# Tuning a nanobody against fungal guanylate kinase

The target is a guanylate kinase from the Leotiomyceta fungi, an enzyme that converts GMP to GDP.

Target sequence: MASELPTDRRPLVISGPSGVGKGTLFKLLFQRHPDTFTLSVSHTTRGPRAGEQDGVDYHYVTKDAFRDLIAHDGFVEHAQFGDNLYGTSKKTIADQTAKGKVVVLDIEMEGVKQVQKSDMDARYVFVAPPSADELERRLRGRGTESEASIQKRLTQAKVELAYAETGVHDKVIINEDLETAYKELEDFVYKA

Starting nanobody: DVQLVESGGGVVQPGGSLRLSCVASGYPISRLSVGWYRQAPGKEREKVAHINILLVTTYADSAKGRFTISRDESKNTVYLQMNSLRPEDTAAYYCRATNLPTRESYWGQGTLVTVSS

In silico complex, binder last:
């Protein structure tokens, strides 16, 4: 079972509010199915931080190279955050798919909208918090973020849930209990 | 299975107030997106107010400023407080709950609100 390939091998787009735990969910998916799934490595124009590696954490490129990829329609989605650009490359997805992997895209709502408008056929999963109180508790957990930052992330989470309620995702998972949520993800991915 | 029972409807004069209740059984209301809908005779059913699992509320233009949707998890109930009622608010009012992960929706049987002098 753990080594079995899913019938549906289209890219898997996972989204959900900051702090909801979606990263932990797909890490378990990779860990329990180590030869089946891979994360799409994004392109970025920011420099690598200590401990990051090119081709592992990001594809680190210049702004000129990034804009050239935009001009040649090389991304399924891209966005600007601060002074830097981030994107999901069509080539990265194609290369990993050619290796027999189901590619996982960890992208935010605006990226999801772009992928949905593209010609890429994908499956969409939204990870939701179990309540407003729980999401706020998770976001406040380290006590290092400003109140303004927490409120911005809570506001964004509400926008993202409203988008999910329009029915655009193939599956919605409420992440209350990690193992239960993981089982729902696994069952969805392996569903024929 | 999820069941919804509305109550609180009745006859009231223009300018009056009513509070509608939608009591859920069989499932926690905190896990449901809940809307209030109304249908006047000869008209299409329309959404009036909605509250989601993150407590985001939305209102139809006709209800803004007069109606308030709220949730009481301890009673497994969603309310619609209707103030400054007008004759055009006369309708059967229904609650609808949606389980977002399963996409299943449930309707109550409705409660009648009549606003007349």
């Amino acid at each position: 079972m753990a080594s079995e390939l899913p019938t549906d091998r289209r890219p898997l787009v996972i989204s959900g509010p900051s702090g909801v735990g979606k990263g932990t969910l797909f890490k378990l998916l990779f860990q329990r199915h180590p030869d089946t799934f891979t994360l799409s490595v994004s392109h970025t124009t920011r420099g690598p931080r200590a401990g990051e590696q090119d081709g592992v954490d990001y594809h680190y490129v210049t702004k000129d190279a990034f804009r050239d990829l935009i001009a040649h329609d090389g991304f399924v989605e891209h966005a600007q955050f601060g002074d830097n650009l981030y994107g999901t490359s069509k080539k990265t997805i194609a290369d990993q798919t050619a290796k027999g992997k189901v590619v996982v895209l960890d992208i935010e709502m605006e990226g999801v909208k772009q992928v949905q408008k593209s010609d890429m056929d994908a499956r969409y999963v939204f990870v939701a918090p179990p309540s407003a109180d729980e999401l706020e508790r998770r976001l406040r957990g380290r006590g290092t973020e400003s109140e303004a930052s927490i409120q911005k992330r809570l506001t964004q989470a509400k926008v993202e849930l409203a988008y999910a309620e329009t029915g655009v995702h193939d599956k919605v998972i409420i992440n209350e209990d990690l193992e239960t949520a993981y089982k729902e993800l696994e069952d969805f991915v392996y569903k024929a | 299975d999820v069941q919804l029972v509305e109550s609180g409807g009745g006859v009231v004069q223009p300018g009056g107030s009513l509070r509608l209740s939608c009591v859920a059984s069989g499932y926690p209301i905190s896990r449901l997106s809940v809307g209030w809908y109304r249908q006047a005779p000869g008209k299409e059913r329309e959404k009036v107010a909605h509250i989601n699992i993150l407590l985001v509320t939305t209102y139809a233009d006709s209800a803004k400023g007069r109606f308030t949707i709220s949730r009481d998890e301890s009673k497994n109930t969603v309310y619609l407080q209707m103030n400054s009622l007008r004759p055009e608010d006369t309708a059967a009012y229904y609650c609808r709950a949606t389980n977002l992960p399963t996409r299943e929706s449930y309707w109550g049987q409705g409660t009648l609100v009549t606003v007349s002098s």

The site combines helical residues such as K158, L161 and E165, a hydrophobic strand carrying V172 and I174, and loops containing P129, H169 and E176. Numbering is sequential along each chain, with no antibody scheme applied. All structures and outcomes here are computed predictions, and real binding may differ.

## 1. N52D, L54F, L100Y

The binder's N52 hydrogen-bonds to target E165, its L54 nestles among target residues including P129, A132 and L161, and its L100 rests against E165 and V172. Swapping all three is predicted to be very damaging. The model cannot settle on a binding mode, plausibly because aspartate repels E165 or the rings crowd the interface. The start remains the running best.

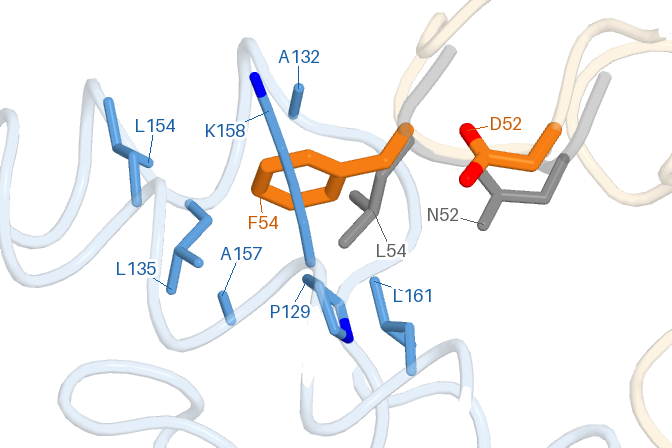
L54F and N52D near target P129, K158 and L161, with old side chains gray, new ones orange and target residues blue. The close-ups each come from a single predicted structure, whose polar contacts are dashed; the text counts only contacts that most of the models share.

## 2. L100F, P101R, R103T

In CDR3, L100 touches target E165 and V172, P101 covers V172 and I174, and R103 meets G167 and hydrogen-bonds to the H169 backbone. This mutant is far less likely to bind, by the model. No reliable complex emerges, and putting a charge against the hydrophobic strand is one possible cause.

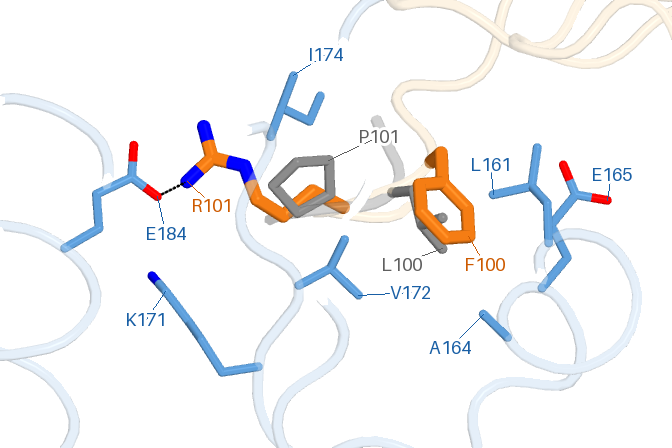
L100F and P101R beside target E165, V172 and I174.

## 3. V56T, L100T, R103L

Binder V56 leans on target K158, L100 on E165 and V172, and R103 reaches the H169 backbone. Together, the swaps are predicted to diminish binding sharply. The new contacts are uncertain, but threonine offers less hydrophobic surface at 100, and leucine cannot supply arginine's side-chain hydrogen bond.

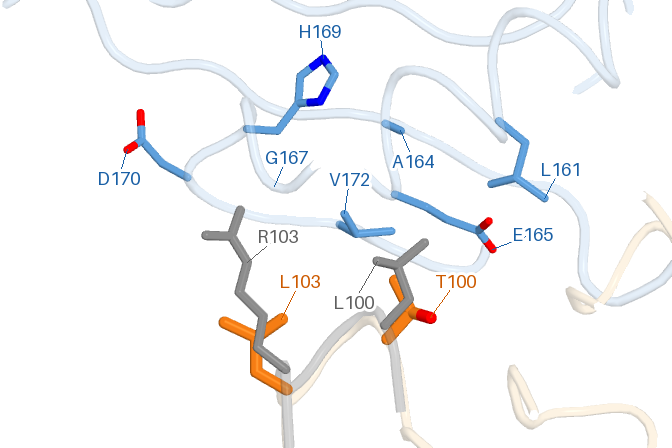
L100T and R103L near target E165, H169 and V172.

## 4. S30Q, R31K, V56T

In CDR1, S30 grazes target P130 and R31 forms a salt bridge with E176, while V56 in CDR2 contacts K158. The mutant is predicted to bind more tightly and becomes the running best. K31 keeps the salt bridge, Q30 has no stable partner, and T56 only brushes K158. These contacts do not explain the gain.

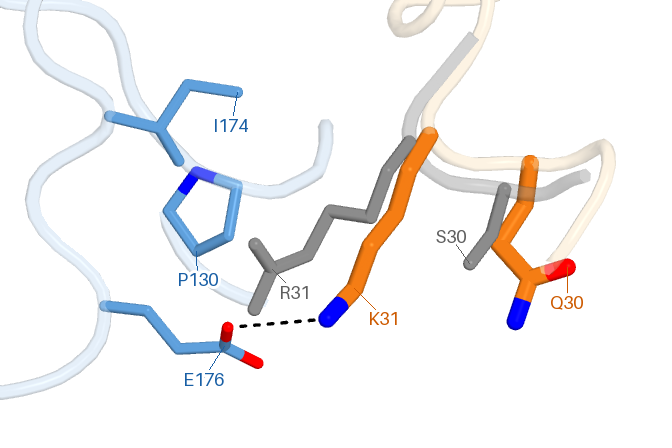
R31K and S30Q with target P130, I174 and E176.

## 5. K31R, S33H, L100I

Binder K31 pairs with target E176, S33 hydrogen-bonds to E165, and L100 lies against E165 and V172. By the score, this combination is far inferior, and its placement is unreliable. Arginine at 31 already forms the bridge in the starting design, so suspicion falls more on the bulky histidine or the branching of isoleucine near E165.

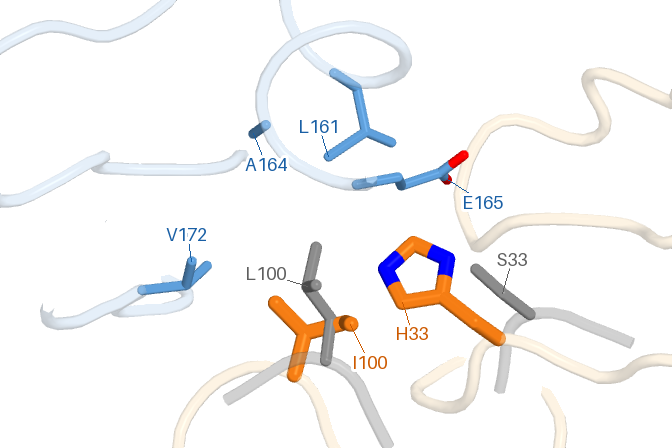
L100I and S33H around target E165 and V172.

## 6. S33R, L100W, P101R

These swaps replace the serine bonded to target E165, the leucine against E165 and V172, and the proline on I174. Much weaker binding is predicted. With no dependable pose, I can only suggest that three larger side chains overfill this part of the interface.

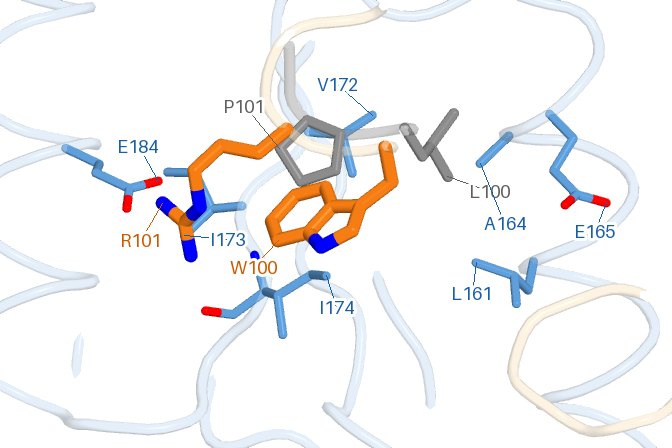
L100W and P101R overlaid on the earlier pose, near target E165, V172 and I174.

## 7. N52S, L54I, R103Y

The binder's N52 touches target L161 and bonds to E165, L54 sits between the P129 loop and the L161 helix, and R103 bonds to the H169 backbone. The set is predicted to be highly damaging, leaving the docking unresolved. Serine may fall short of E165, and tyrosine may miss the backbone that arginine reaches.

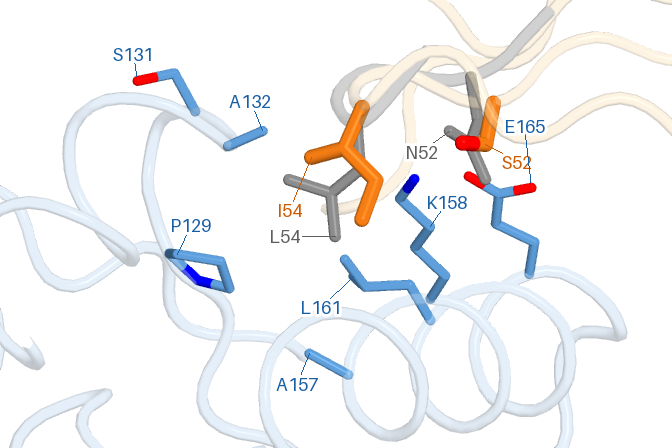
L54I and N52S among target P129, L161 and E165.

## 8. S33Q, L54F, R103W

Here the binder trades S33, a partner of target E165, along with L54 in the hollow by P129 and R103 at H169. The model makes binding much less likely and offers no trustworthy arrangement. Rigid aromatic rings may fit poorly where leucine and flexible arginine sit, though glutamine could contribute too.

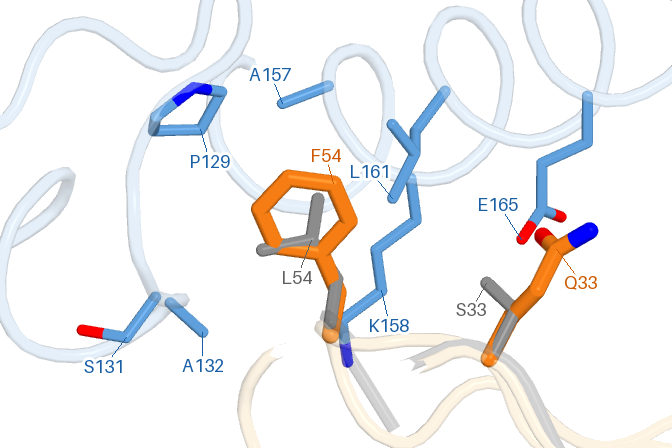
L54F and S33Q superimposed on the earlier pose, with target P129, L161 and E165.

## 9. N52R, P101D, R103V

Binder N52 and R103 hydrogen-bond to target E165 and H169 respectively, and P101 rests on I174. Replacing them is predicted to diminish binding greatly. The geometry is unclear. Arginine could in principle pair with E165, but it may be too long here, and aspartate is a poor match for a hydrophobic strand.

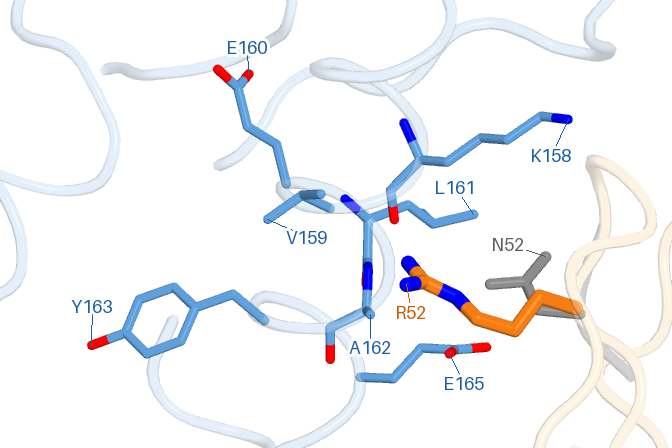
N52R laid onto the earlier pose beside target L161, A162 and E165.

## 10. N52L, I53R, L100Y

The binder's N52 and I53 both touch target L161, while N52 and L100 both meet E165. This mutant is far inferior by the score and has no convincing pose. Possible reasons are that leucine cannot hydrogen-bond to E165 through its side chain and that arginine brings charge to a nonpolar contact.

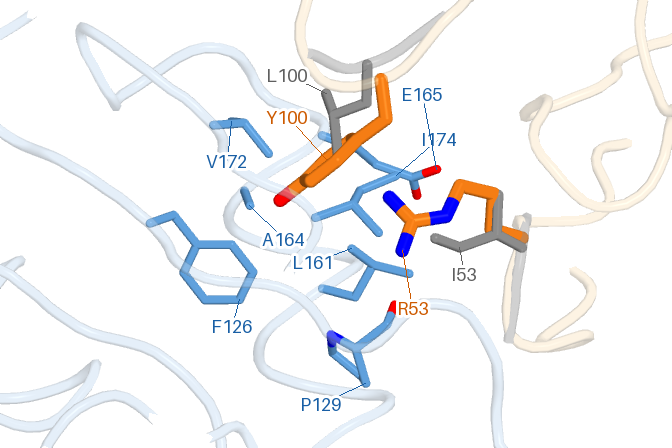
I53R and L100Y placed on the earlier pose, near target L161, E165 and V172.

## 11. S33K, L55D, T58E

Binder S33 hydrogen-bonds to target E165, whereas L55 and T58 in CDR2 make no consistent contact. The swaps are predicted to boost binding, so all three join the running best. K33 lies along E165 and forms a salt bridge with it, D55 skims target A132, and E58 has no steady partner. The new charge pair is the likeliest reason, although it is never tested alone.

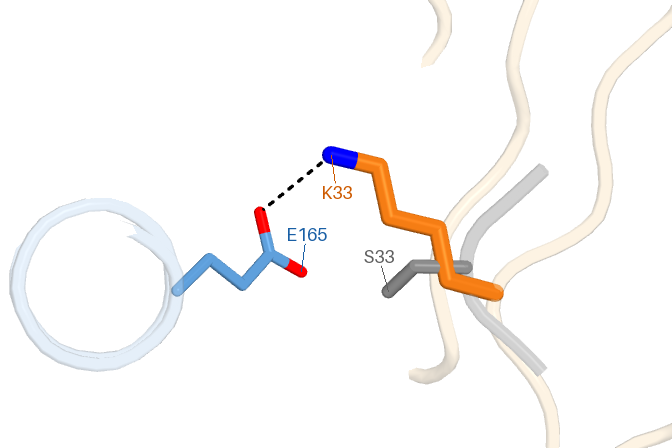
S33K next to target E165.

## 12. P28S, T98I, E104A

P28 in CDR1 and T98 and E104 in CDR3 all lack lasting contact with the target. Changing them is predicted to be advantageous, and this mutant takes over as the running best. The new residues do not engage the target either, but binder Q30 now rests against target S131. A subtle shift in loop shape could be responsible.

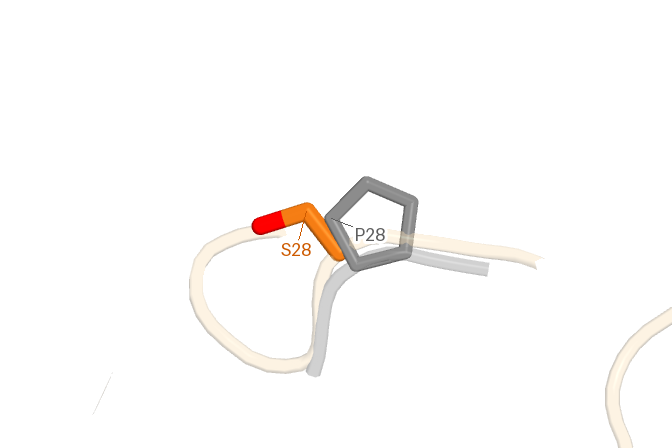
P28S, with no target residue close enough to draw.

## 13. N52D, I53V, T56N

Within CDR2, N52 bonds to target E165, I53 contacts L161, and T56 lightly touches K158. The result is predicted to bind far more weakly and cannot be placed with confidence. As in mutant 1, aspartate may repel E165, while the smaller valine may cover less of L161.

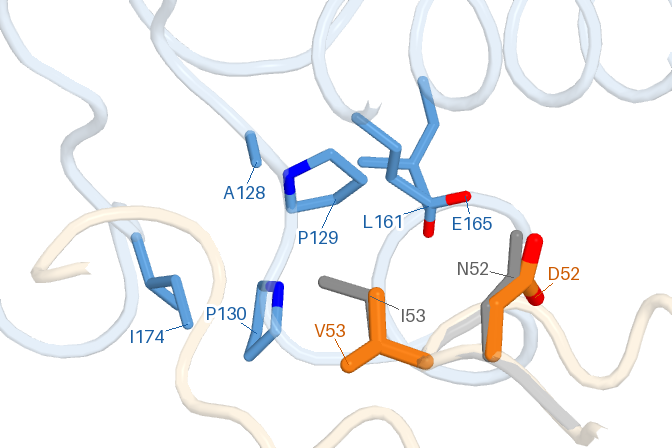
I53V and N52D overlaid on the earlier pose, with target P129, L161 and E165.

## 14. I53F, L54N, L100V

All three original side chains are aliphatic: I53 against target L161, L54 in the hollow by P129, and L100 against E165 and V172. Binding becomes far less likely, by the model, and no clear interface forms. Polar asparagine probably suits the largely nonpolar hollow poorly, and the other swaps may upset the fit.

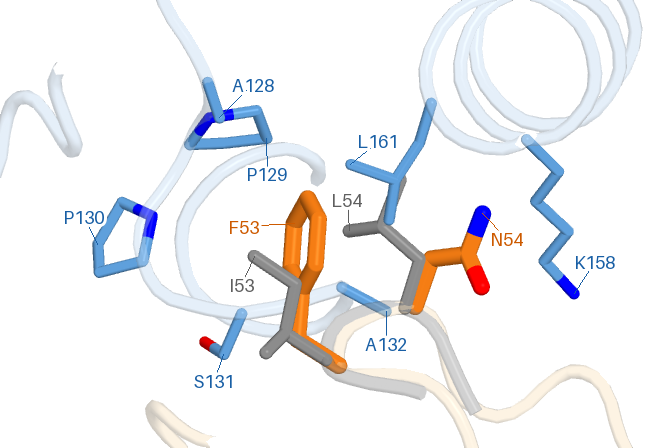
L54N and I53F set on the earlier pose, near target P129, A132 and L161.

## 15. K33R, L54Y, P101L

Binder K33 pairs with target E165, L54 occupies the hollow, and P101 covers V172 and I174. These swaps are predicted to be severely damaging. The contacts cannot be read reliably. Since arginine keeps the charge, the cause may be added bulk or the loss of proline's constraint on CDR3.

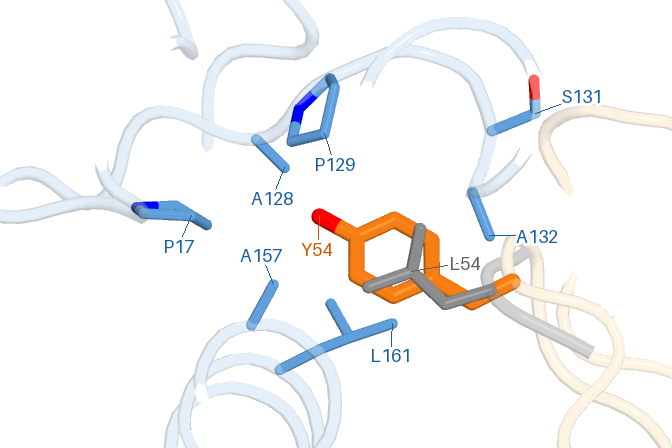
L54Y among target P129, A132 and L161.

## 16. K31N, L54Y, R103K

The binder's K31 bridges to target E176, L54 fills the hollow, and R103 bonds to the H169 backbone. Against the running best, this mutant is far inferior by the score.

This time the contacts are readable. Y54 keeps leucine's neighbors and adds a hydrogen bond to the target's P129 backbone. However, N31 makes only a hydrogen bond to E176, K103 merely grazes G167 and H169, and Q30 loses S131. The hollow can apparently hold a ring, so the losses elsewhere may be what matters.

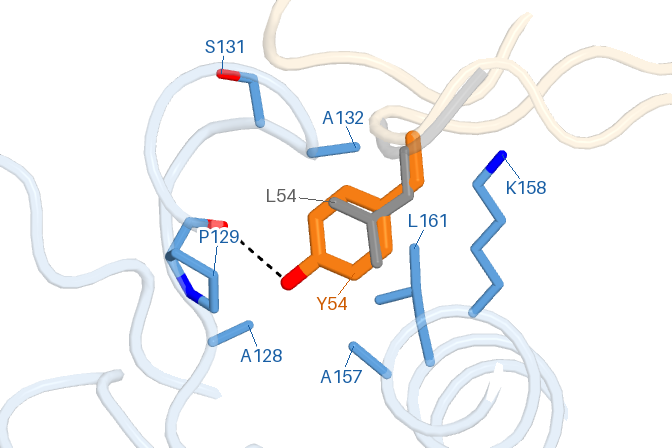
L54Y with target P129, S131, K158 and L161.

## What this target wants

The overall best is mutant 12, carrying P28S, S30Q, R31K, S33K, L55D, V56T, T58E, T98I and E104A. It is predicted to bind much more tightly than the start, with moderate confidence in the modelled interface.

Final sequence: DVQLVESGGGVVQPGGSLRLSCVASGYSIQKLKVGWYRQAPGKEREKVAHINILDTTEYADSAKGRFTISRDESKNTVYLQMNSLRPEDTAAYYCRAINLPTRASYWGQGTLVTVSS

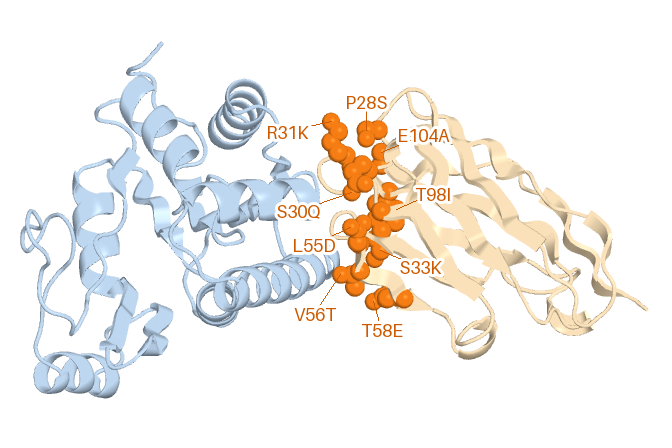
The final complex, with the target pale blue, the binder pale orange and side chains that differ from the start as orange spheres.

The predictions favor a hydrophobic center flanked by positive charges and hydrogen-bond donors. In the center, aliphatic I53 and L54 meet target L161 and the neighboring hollow, while L100 and P101 cover the strand bearing V172 and I174. Around them, binder lysines at 31 and 33 pair with target E176 and E165, neutral N52 also bonds to E165, and R103 reaches the H169 backbone.

The predicted gains come from mutants that leave binder positions 52, 53, 54, 100, 101 and 103 intact, and every mutant that alters any of them fares much worse. The predictions argue against an acid facing E165, polar or charged side chains on the hydrophobic patches, and several size changes at once in the center. Because swaps always come in groups, these are inferences, and some individual swaps may well be tolerated alone.